# Exploring an antibody interface on a Neisseria thioesterase

The starting design is an antibody Fv set against a putative thioesterase domain-containing protein from Neisseria chenwenguii. All structures and binding outcomes here come from computer prediction, not measurement.

Target: MNADTVCAQILQDALLRYIPAVRTLGIRVLTADPRSVSLLLPLAENANHHTLFGGSSALAATLCGWAMTHLLCPDADGNIVIQNSKIRYLRPAFSDGTVSARITDEAAVAQFHEDFVTKGKAKIDIAVEIRSGGELATAFEGRYVALKR

Starting design: VH: DVQLQESGPSLVKPSQTLSLTCSVTGDTKKVKRVSWIRKFPGNRLEYMGYVRDDGYTLYNPSLKSRISITRDTSKNQYYLDLNSVTTEDTATYYCANISSDYWGQGTLVTVSA VL: DIVLTQSPATLSVTPGNSVSLSCRASQSFLLLGHWYQQKSHESPRLLIKYAKTRMSGIPSRFRGRGRGTRFRLSINSVETEDFGMYFCQQNFFGRSTFGGGTKLEIK

A model of the two together, with the target as the first chain:
């Protein structure tokens, strides 16, 4: 069993514990590592007129950014909230959504960690995409706040 | 400030259960999680697992079949049970709140016939 | 599981000289590596969190850096109080692991 599989299972368990709506919407973690997260947003539980419901897309994107922040800051122990967000619905999604976030800005992560250690509170901006059938369907940006418990 | 202190037997026979208590005093409401860590004779540290104040536990997979970490919030006590011990479980056992860097003094437990 | 490999196992140094301790993770991490010091008959003490953030009260001669799978702890101008064991640690969703340790001893 590789570390990506173990990481995804650990993250799935955390999401179900902290955010029970994950179970109701059928959202599953596909991959997770310290730099990236991808989730499955199943169409069957989240359809509106045969496409992904925009509300479910917004929730899944919000959750993905939350999950990425949780990966970056385990010490917050799930005490993570979103401060603001922006979402754009670019095209209909006719199949299951792949919801993904990736962090490449090392300076932002370093500042985030320093703020958390020194102030007990840190903010980070996370971009999230939803793809369906390989096509970009939804673009999302969120600002997340991690707080020491 | 917060103080953690381990207590329990210093000698346990093979195949028995090693049981330790972590008592937390001081500003106990700052302790949201208690972890158990052990140090083997060769100075190797092993993280064993934790329990949160809401009862959630996470265990090192290498110990998952043998370990139980529990709590009694009314007594501010946290418990480690390690089943079916062998001489390889001889170590100094620490309880800690890792996030705030509070550690107990450690207690040496020897597993010997 | 994630394995942390520390090197060297023992590092002998004359006080006043500088040293660097190395920790390599079996998998990549975004600044999640941590450094602990443990002196004889004492509990571990956190020095550096998230690869480079020094904890309150830790002297500036301790500096951490690292990225991906490689982390380093530097001690500039080692003092006699610095001798002891040093461990790198990662906490990946509460699945925490420690490196095997580096013993810093007087030359």
């Amino acid at each position: 069993m590789n570390a990506d599989t173990v990481c995804a299972q650990i993250l799935q368990d955390a999401l179900l514990r902290y955010i029970p709506a994950v179970r109701t919407l059928g959202i599953r973690v596909l991959t997770a590592d310290p730099r990236s997260v991808s989730l499955l947003l199943p169409l069957a539980e989240n359809a509106n007129h045969h496409t992904l419901f925009g509300g479910s897309s917004a929730l899944a994107a919000t959750l993905c950014g939350w999950a990425m922040t949780h990966l970056l800051c385990p010490d917050a122990d799930g005490n993570i909230v979103i401060q603001n967000s922006k979402i754009r619905y670019l095209r209909p999604a006719f199949s299951d959504g792949t919801v993904s976030a990736r962090i490449t800005d090392e300076a932002a992560v370093a500042q985030f960690h320093e703020d958390f250690v020194t102030k007990g509170k840190a903010k980070i901006d996370i971009a999230v995409e939803i793809r369906s059938g390989g096509e970009l369907a939804t673009a999302f940006e969120g600002r997340y706040v991690a707080l020491k418990r | 400030d917060v103080q953690l202190q381990e207590s329990g037997p210093s000698l346990v026979k093979p195949s028995q259960t090693l049981s330790l208590t972590c008592s937390v005093t001081g500003d106990t409401k700052k302790v949201k999680r208690v972890s158990w860590i052990r140090k083997f004779p060769g100075n190797r540290l092993e993280y064993m697992g934790y329990v949160r104040d809401d009862g959630y536990t996470l265990y090192n997979p290498s110990l998952k079949s043998r370990i139980s970490i529990t709590r009694d919030t009314s007594k501010n006590q946290y418990y480690l049970d390690l089943n079916s011990v062998t001489t390889e479980d001889t170590a100094t056992y620490y309880c800690a709140n890792i996030s705030s860097d509070y550690w107990g003094q450690g207690t040496l437990v020897t597993v010997s016939a | 599981d994630i394995v942390l490999t520390q090197s060297p196992a023992t590092l002998s140094v004359t006080p006043g000289n500088s040293v660097s301790l190395s920790c390599r993770a079996s998998q990549s991490f975004l600044l999640l590596g941590h450094w602990y010091q443990q002196k004889s008959h004492e509990s571990p003490r956190l020095l550096i969190k998230y690869a480079k953030t020094r904890m309150s009260g830790i002297p500036s001669r301790f500096r951490g850096r690292g990225r991906g799978t490689r982390f380093r702890l530097s001690i500039n101008s080692v003092e006699t109080e610095d001798f002891g064991m040093y461990f790198c640690q990662q906490n990946f969703f509460g699945r925490s692991t420690f490196g095997g340790g580096t013993k810093l001893e007087i030359k």

Numbering runs sequentially along each chain. The light chain covers a hydrophobic target patch around I10, P34 and L71, and also reaches D75 and V117. The heavy chain meets a more polar area around target R17, Y18 and D77. Each variant is built on, and compared with, the baseline: the best design so far.

## 1. Light-chain Y50Q

Problem: Y50 hydrogen-bonds to target D75 and rests against H113 and V117. What happens with glutamine?

Solution: Binding is predicted to weaken sharply, and the mutation is dropped. The variant cannot be placed reliably on the target. Glutamine can still form hydrogen bonds, so the ring probably matters.

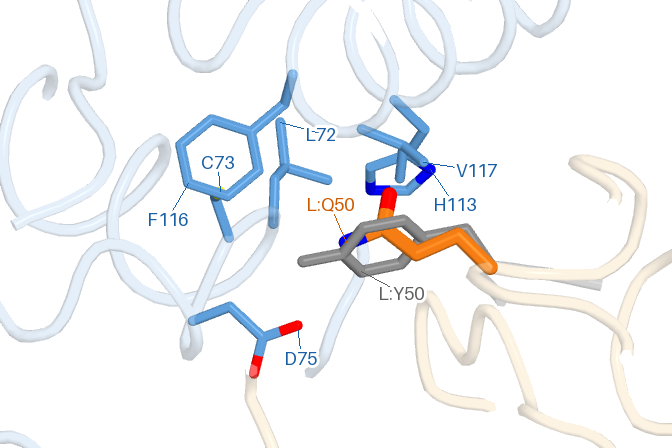
Light-chain Y50Q laid onto the earlier pose, with the old side chain gray, the new one orange, and target residues including D75, H113 and V117 blue. The close-ups each come from a single predicted structure, whose polar contacts are dashed; the text follows the consensus of the predictions, so the two can differ.

## 2. Heavy-chain R52K

Problem: R52 forms a salt bridge with target D77 and a hydrogen bond with Y18, near the likewise positive R17. How does lysine compare?

Solution: It is expected to help greatly, and joins the baseline. Lysine keeps those polar interactions, while light-chain L30 gains target E106 and V109. The local contacts do not explain so large a gain.

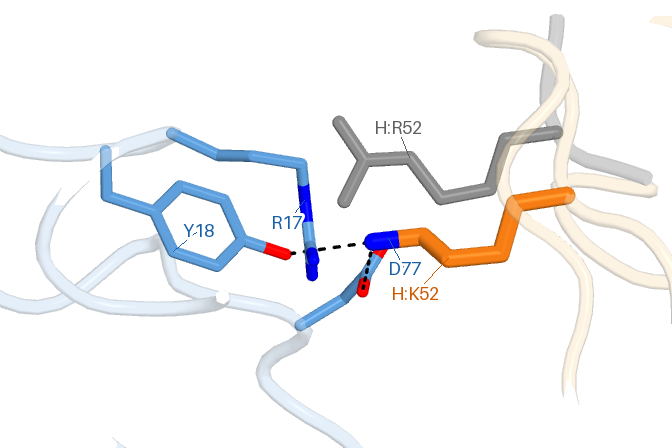
Heavy-chain R52K beside target R17, Y18 and D77.

## 3. Heavy-chain K32R + light-chain F93M

Problem: K32 only grazes target D77 and R149, while F93 lies against C7, I10, L11 and L71. What do arginine and methionine do here?

Solution: The pair is predicted to be beneficial and is kept. R32 leans on target R149 despite their matching charges, and M93 retains I10, L11 and L71. A flexible side chain may suit that patch, but neither mutation can be credited alone.

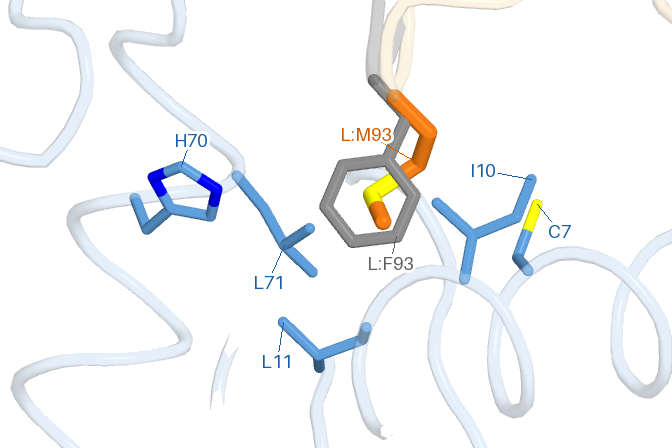
Light-chain F93M among target C7, I10, L11 and L71.

## 4. Heavy-chain L58P + light-chain L32G

Problem: L58 touches target I10, and L32 touches L72. What follows from proline and glycine?

Solution: This variant is expected to hurt, so both leucines stay. Neither replacement holds a steady contact, and light-chain L30 loses target E106 and V109. Lost hydrophobic surface or altered loop shape could be responsible.

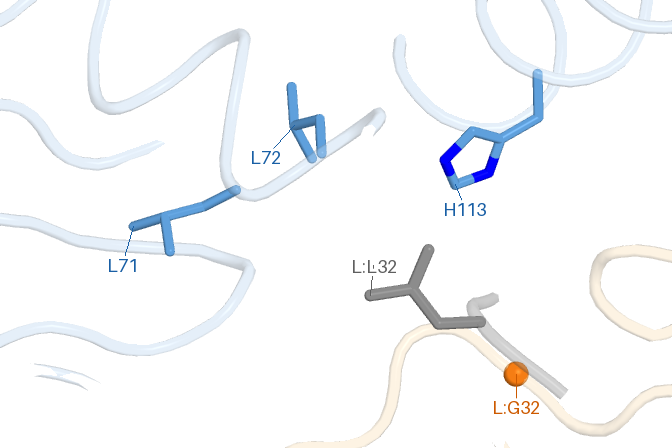
Light-chain L32G near target L71, L72 and H113.

## 5. Light-chain F29R + R95Q

Problem: F29 sits against target P34, and R95 against I10. How does relocating a positive charge play out?

Solution: It is predicted to be deleterious, and the baseline stands. R29 forms a salt bridge with target D4 and meets D33, but Q95 only skims V6 and I10. Light-chain L30 again loses target E106 and V109, suggesting that the new charge pair cannot repay the lost packing.

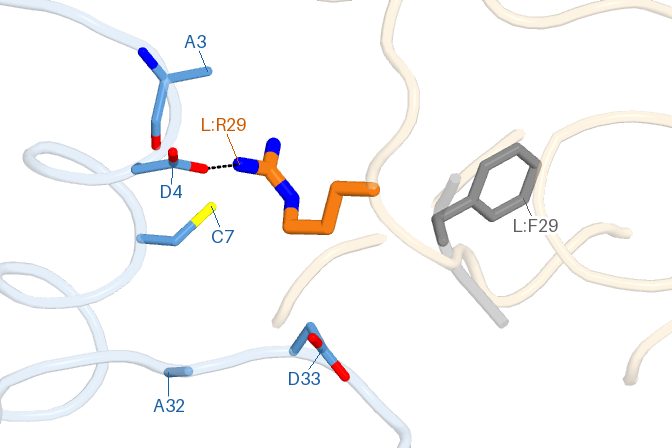
Light-chain F29R near target D4 and D33, with the old binder laid onto the new pose.

## 6. Light-chain S28T + L31E

Problem: S28 brushes target P34 and R35, while L31 contacts V109 and A110. What do threonine and glutamate bring?

Solution: Together they are predicted to weaken binding, and neither is kept. T28 remains peripheral, E31 scarcely reaches target R35 and H113, and light-chain Y50 loses its hydrogen bond to target D75. A charge probably suits the nonpolar V109 and A110 poorly, though its effect is not isolated.

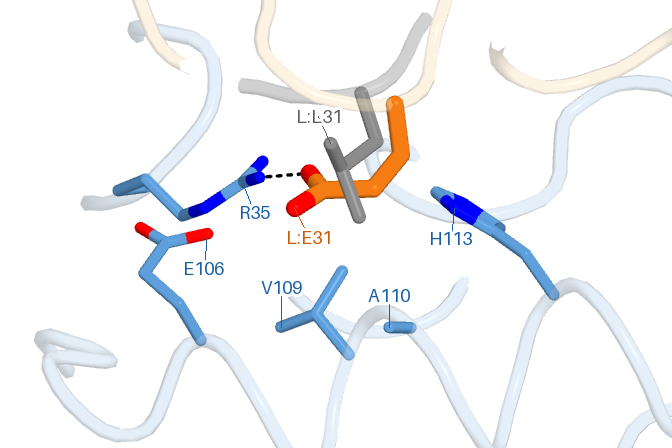
Light-chain L31E with target R35, V109, A110 and H113.

## 7. Light-chain L30F

Problem: L30 nestles against target I103, E106 and V109. What does an aromatic ring change?

Solution: Phenylalanine is predicted to strengthen binding and enters the baseline. It keeps those neighbors and adds target P34, R35 and L72, apparently filling the space more completely. Light-chain R67 also gains a salt bridge to target E106, while light-chain F29 eases off P34.

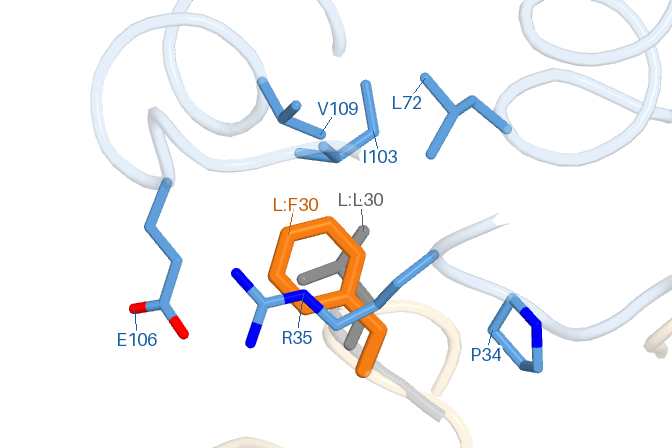
Light-chain L30F amid target P34, R35, L72, I103, E106 and V109.

## 8. Light-chain L31Y

Problem: L31 lies on target V109 and A110. How does a ring fare at this position?

Solution: Tyrosine is expected to hurt, so leucine remains. Y31 holds only A110, light-chain F30 loses target L72, and light-chain Y50 loses its hydrogen bond to D75. The added bulk may displace its neighbors.

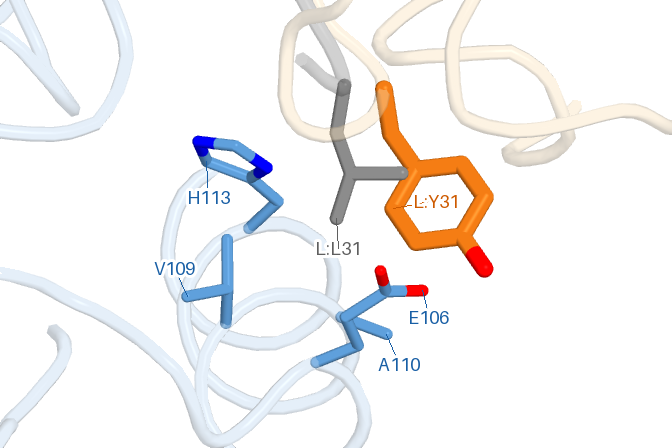
Light-chain L31Y beside target E106, V109, A110 and H113.

## 9. Light-chain K49V + Y50A

Problem: Both residues touch target V117 and engage D75, K49 by a salt bridge and Y50 by a hydrogen bond. What if both become small and nonpolar?

Solution: The variant is predicted to be strongly deleterious and is discarded. The antibody adopts a different pose, with V49 on target A3 and V6 and A50 just reaching I10. Together with Y50Q, this suggests that the grip on D75 and V117 orients the antibody.

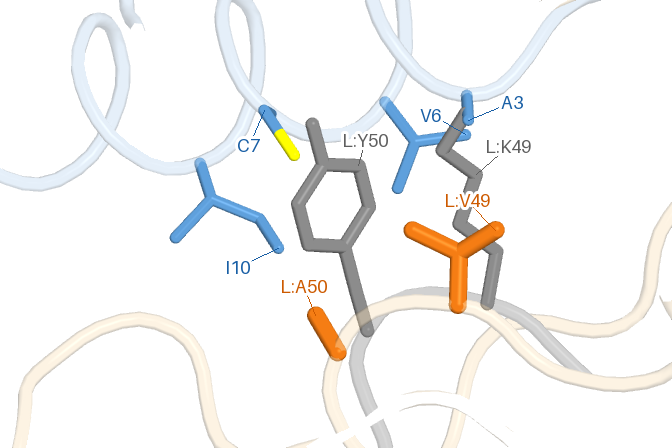
Light-chain K49V + Y50A near target A3, V6, C7 and I10, with the old binder laid onto the new pose.

## 10. Heavy-chain K52W

Problem: K52 pairs with target D77 and hydrogen-bonds to Y18, close to R17. What does tryptophan do instead?

Solution: The swap is predicted to be neutral, and lysine stays. W52 lies against target R17 and D77, while heavy-chain Y56 and S99 gain hydrogen bonds to target D13 and D75, respectively. These may offset the lost polar interactions.

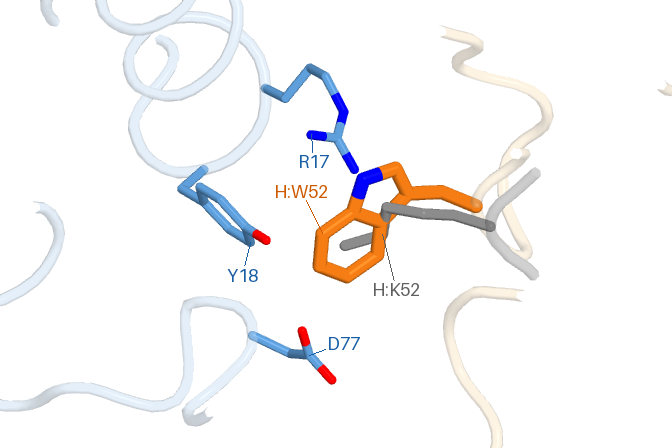
Heavy-chain K52W with target R17, Y18 and D77.

## 11. Light-chain M55F

Problem: M55 rests on target V117. Does phenylalanine make a difference?

Solution: Little change in binding is expected, so methionine is retained. F55 makes only glancing contact with V117, perhaps balanced by light-chain L32 and T53 meeting target L72 and E114.

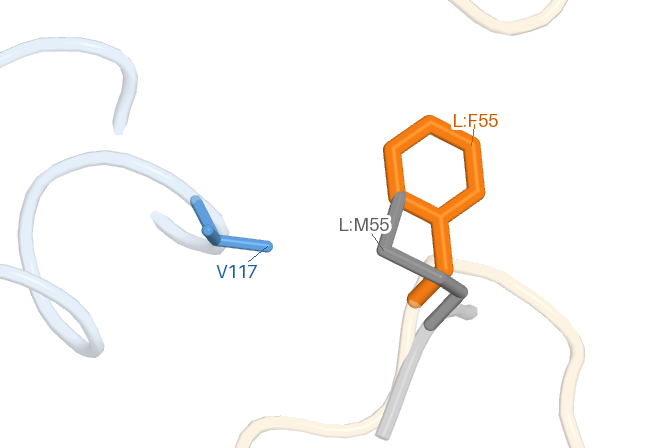
Light-chain M55F next to target V117.

## 12. Light-chain N91F

Problem: N91 lightly brushes target P74. What comes of a large hydrophobic side chain here?

Solution: It is expected to hurt badly and is rejected. F91 finds no lasting target contact, and light-chain F30 loses target I103, E106 and V109. The ring probably crowds the antibody's own loops.

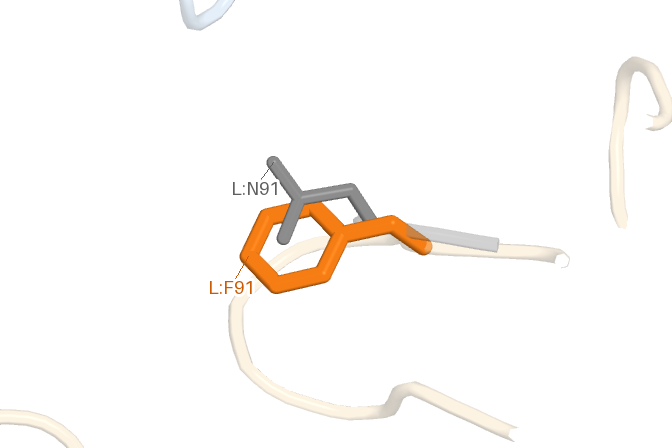
Light-chain N91F, with no target residue close enough to draw.

## 13. Light-chain N91G

Problem: What if N91, at the fringe of target P74, loses its side chain?

Solution: Glycine is predicted to be neutral, leaving the baseline unchanged. G91 has no stable target contact, and light-chain L31 gains target E106. Avoiding bulk here seems more important than keeping asparagine.

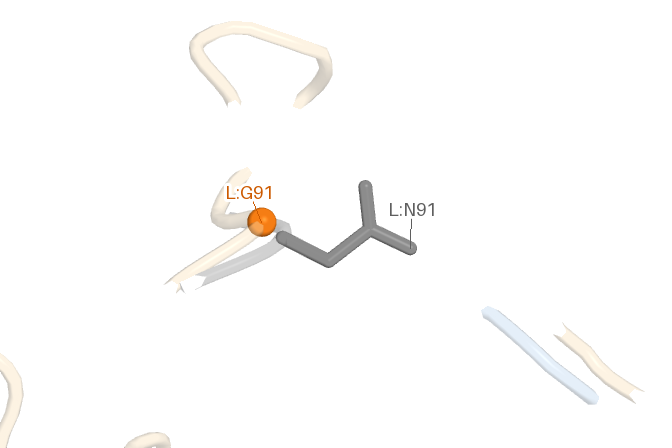
Light-chain N91G, with no target residue within drawing range.

## 14. Light-chain F29L + M93L

Problem: F29 now only grazes target P34, while M93 contacts I10, L11 and L71. How does leucine do at both positions?

Solution: The pair is predicted to strengthen binding and is kept. L29 stays marginal, L93 adds target C7, light-chain L31 gains E106 and H113, and light-chain L32 gains P74. Better hydrophobic fit is plausible, though the two contributions cannot be separated.

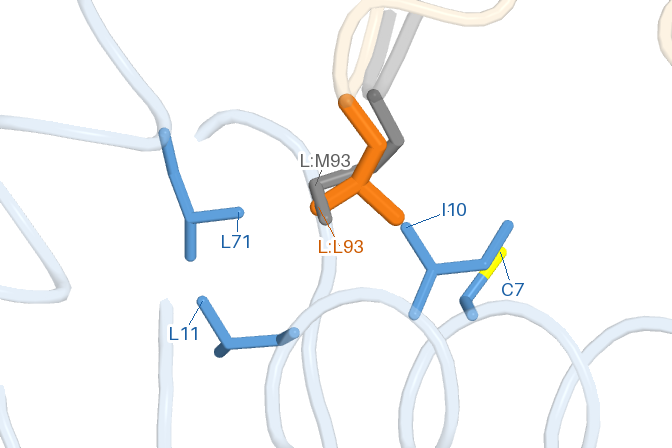
Light-chain M93L among target C7, I10, L11 and L71.

## What this target wants

The best design carries heavy-chain K32R + R52K and light-chain F29L + L30F + F93L. It is predicted to bind far better than the start, with a confidently modelled interface.

Final design: VH: DVQLQESGPSLVKPSQTLSLTCSVTGDTKKVRRVSWIRKFPGNRLEYMGYVKDDGYTLYNPSLKSRISITRDTSKNQYYLDLNSVTTEDTATYYCANISSDYWGQGTLVTVSA VL: DIVLTQSPATLSVTPGNSVSLSCRASQSLFLLGHWYQQKSHESPRLLIKYAKTRMSGIPSRFRGRGRGTRFRLSINSVETEDFGMYFCQQNFLGRSTFGGGTKLEIK

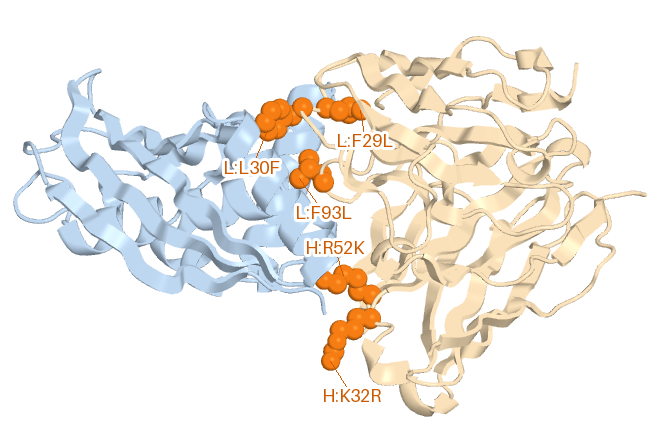
The final complex, with the target pale blue, the binder pale orange and side chains that differ from the start as orange spheres.

The predictions favor closely fitted hydrophobic side chains on the light chain: phenylalanine at 30 between target P34 and V109, leucine at 31 along the V109 helix, and F92 and L93 over the patch around target C7 and L71. They also favor keeping light-chain K49 and Y50, which combine polar bonds to target D75 with packing against V117.

On the heavy chain, R33 and K52 complement target D77. Lysine at 52 is preferred to arginine, but tryptophan does about as well as lysine, so that charge appears optional.

The predictions argue against removing the ring at light-chain 50 or adding a bulky one at light-chain 31 or 91. Paired mutations suggest, less directly, avoiding charges at light-chain 29 and 31, and keeping heavy-chain L58 and light-chain L32 and R95.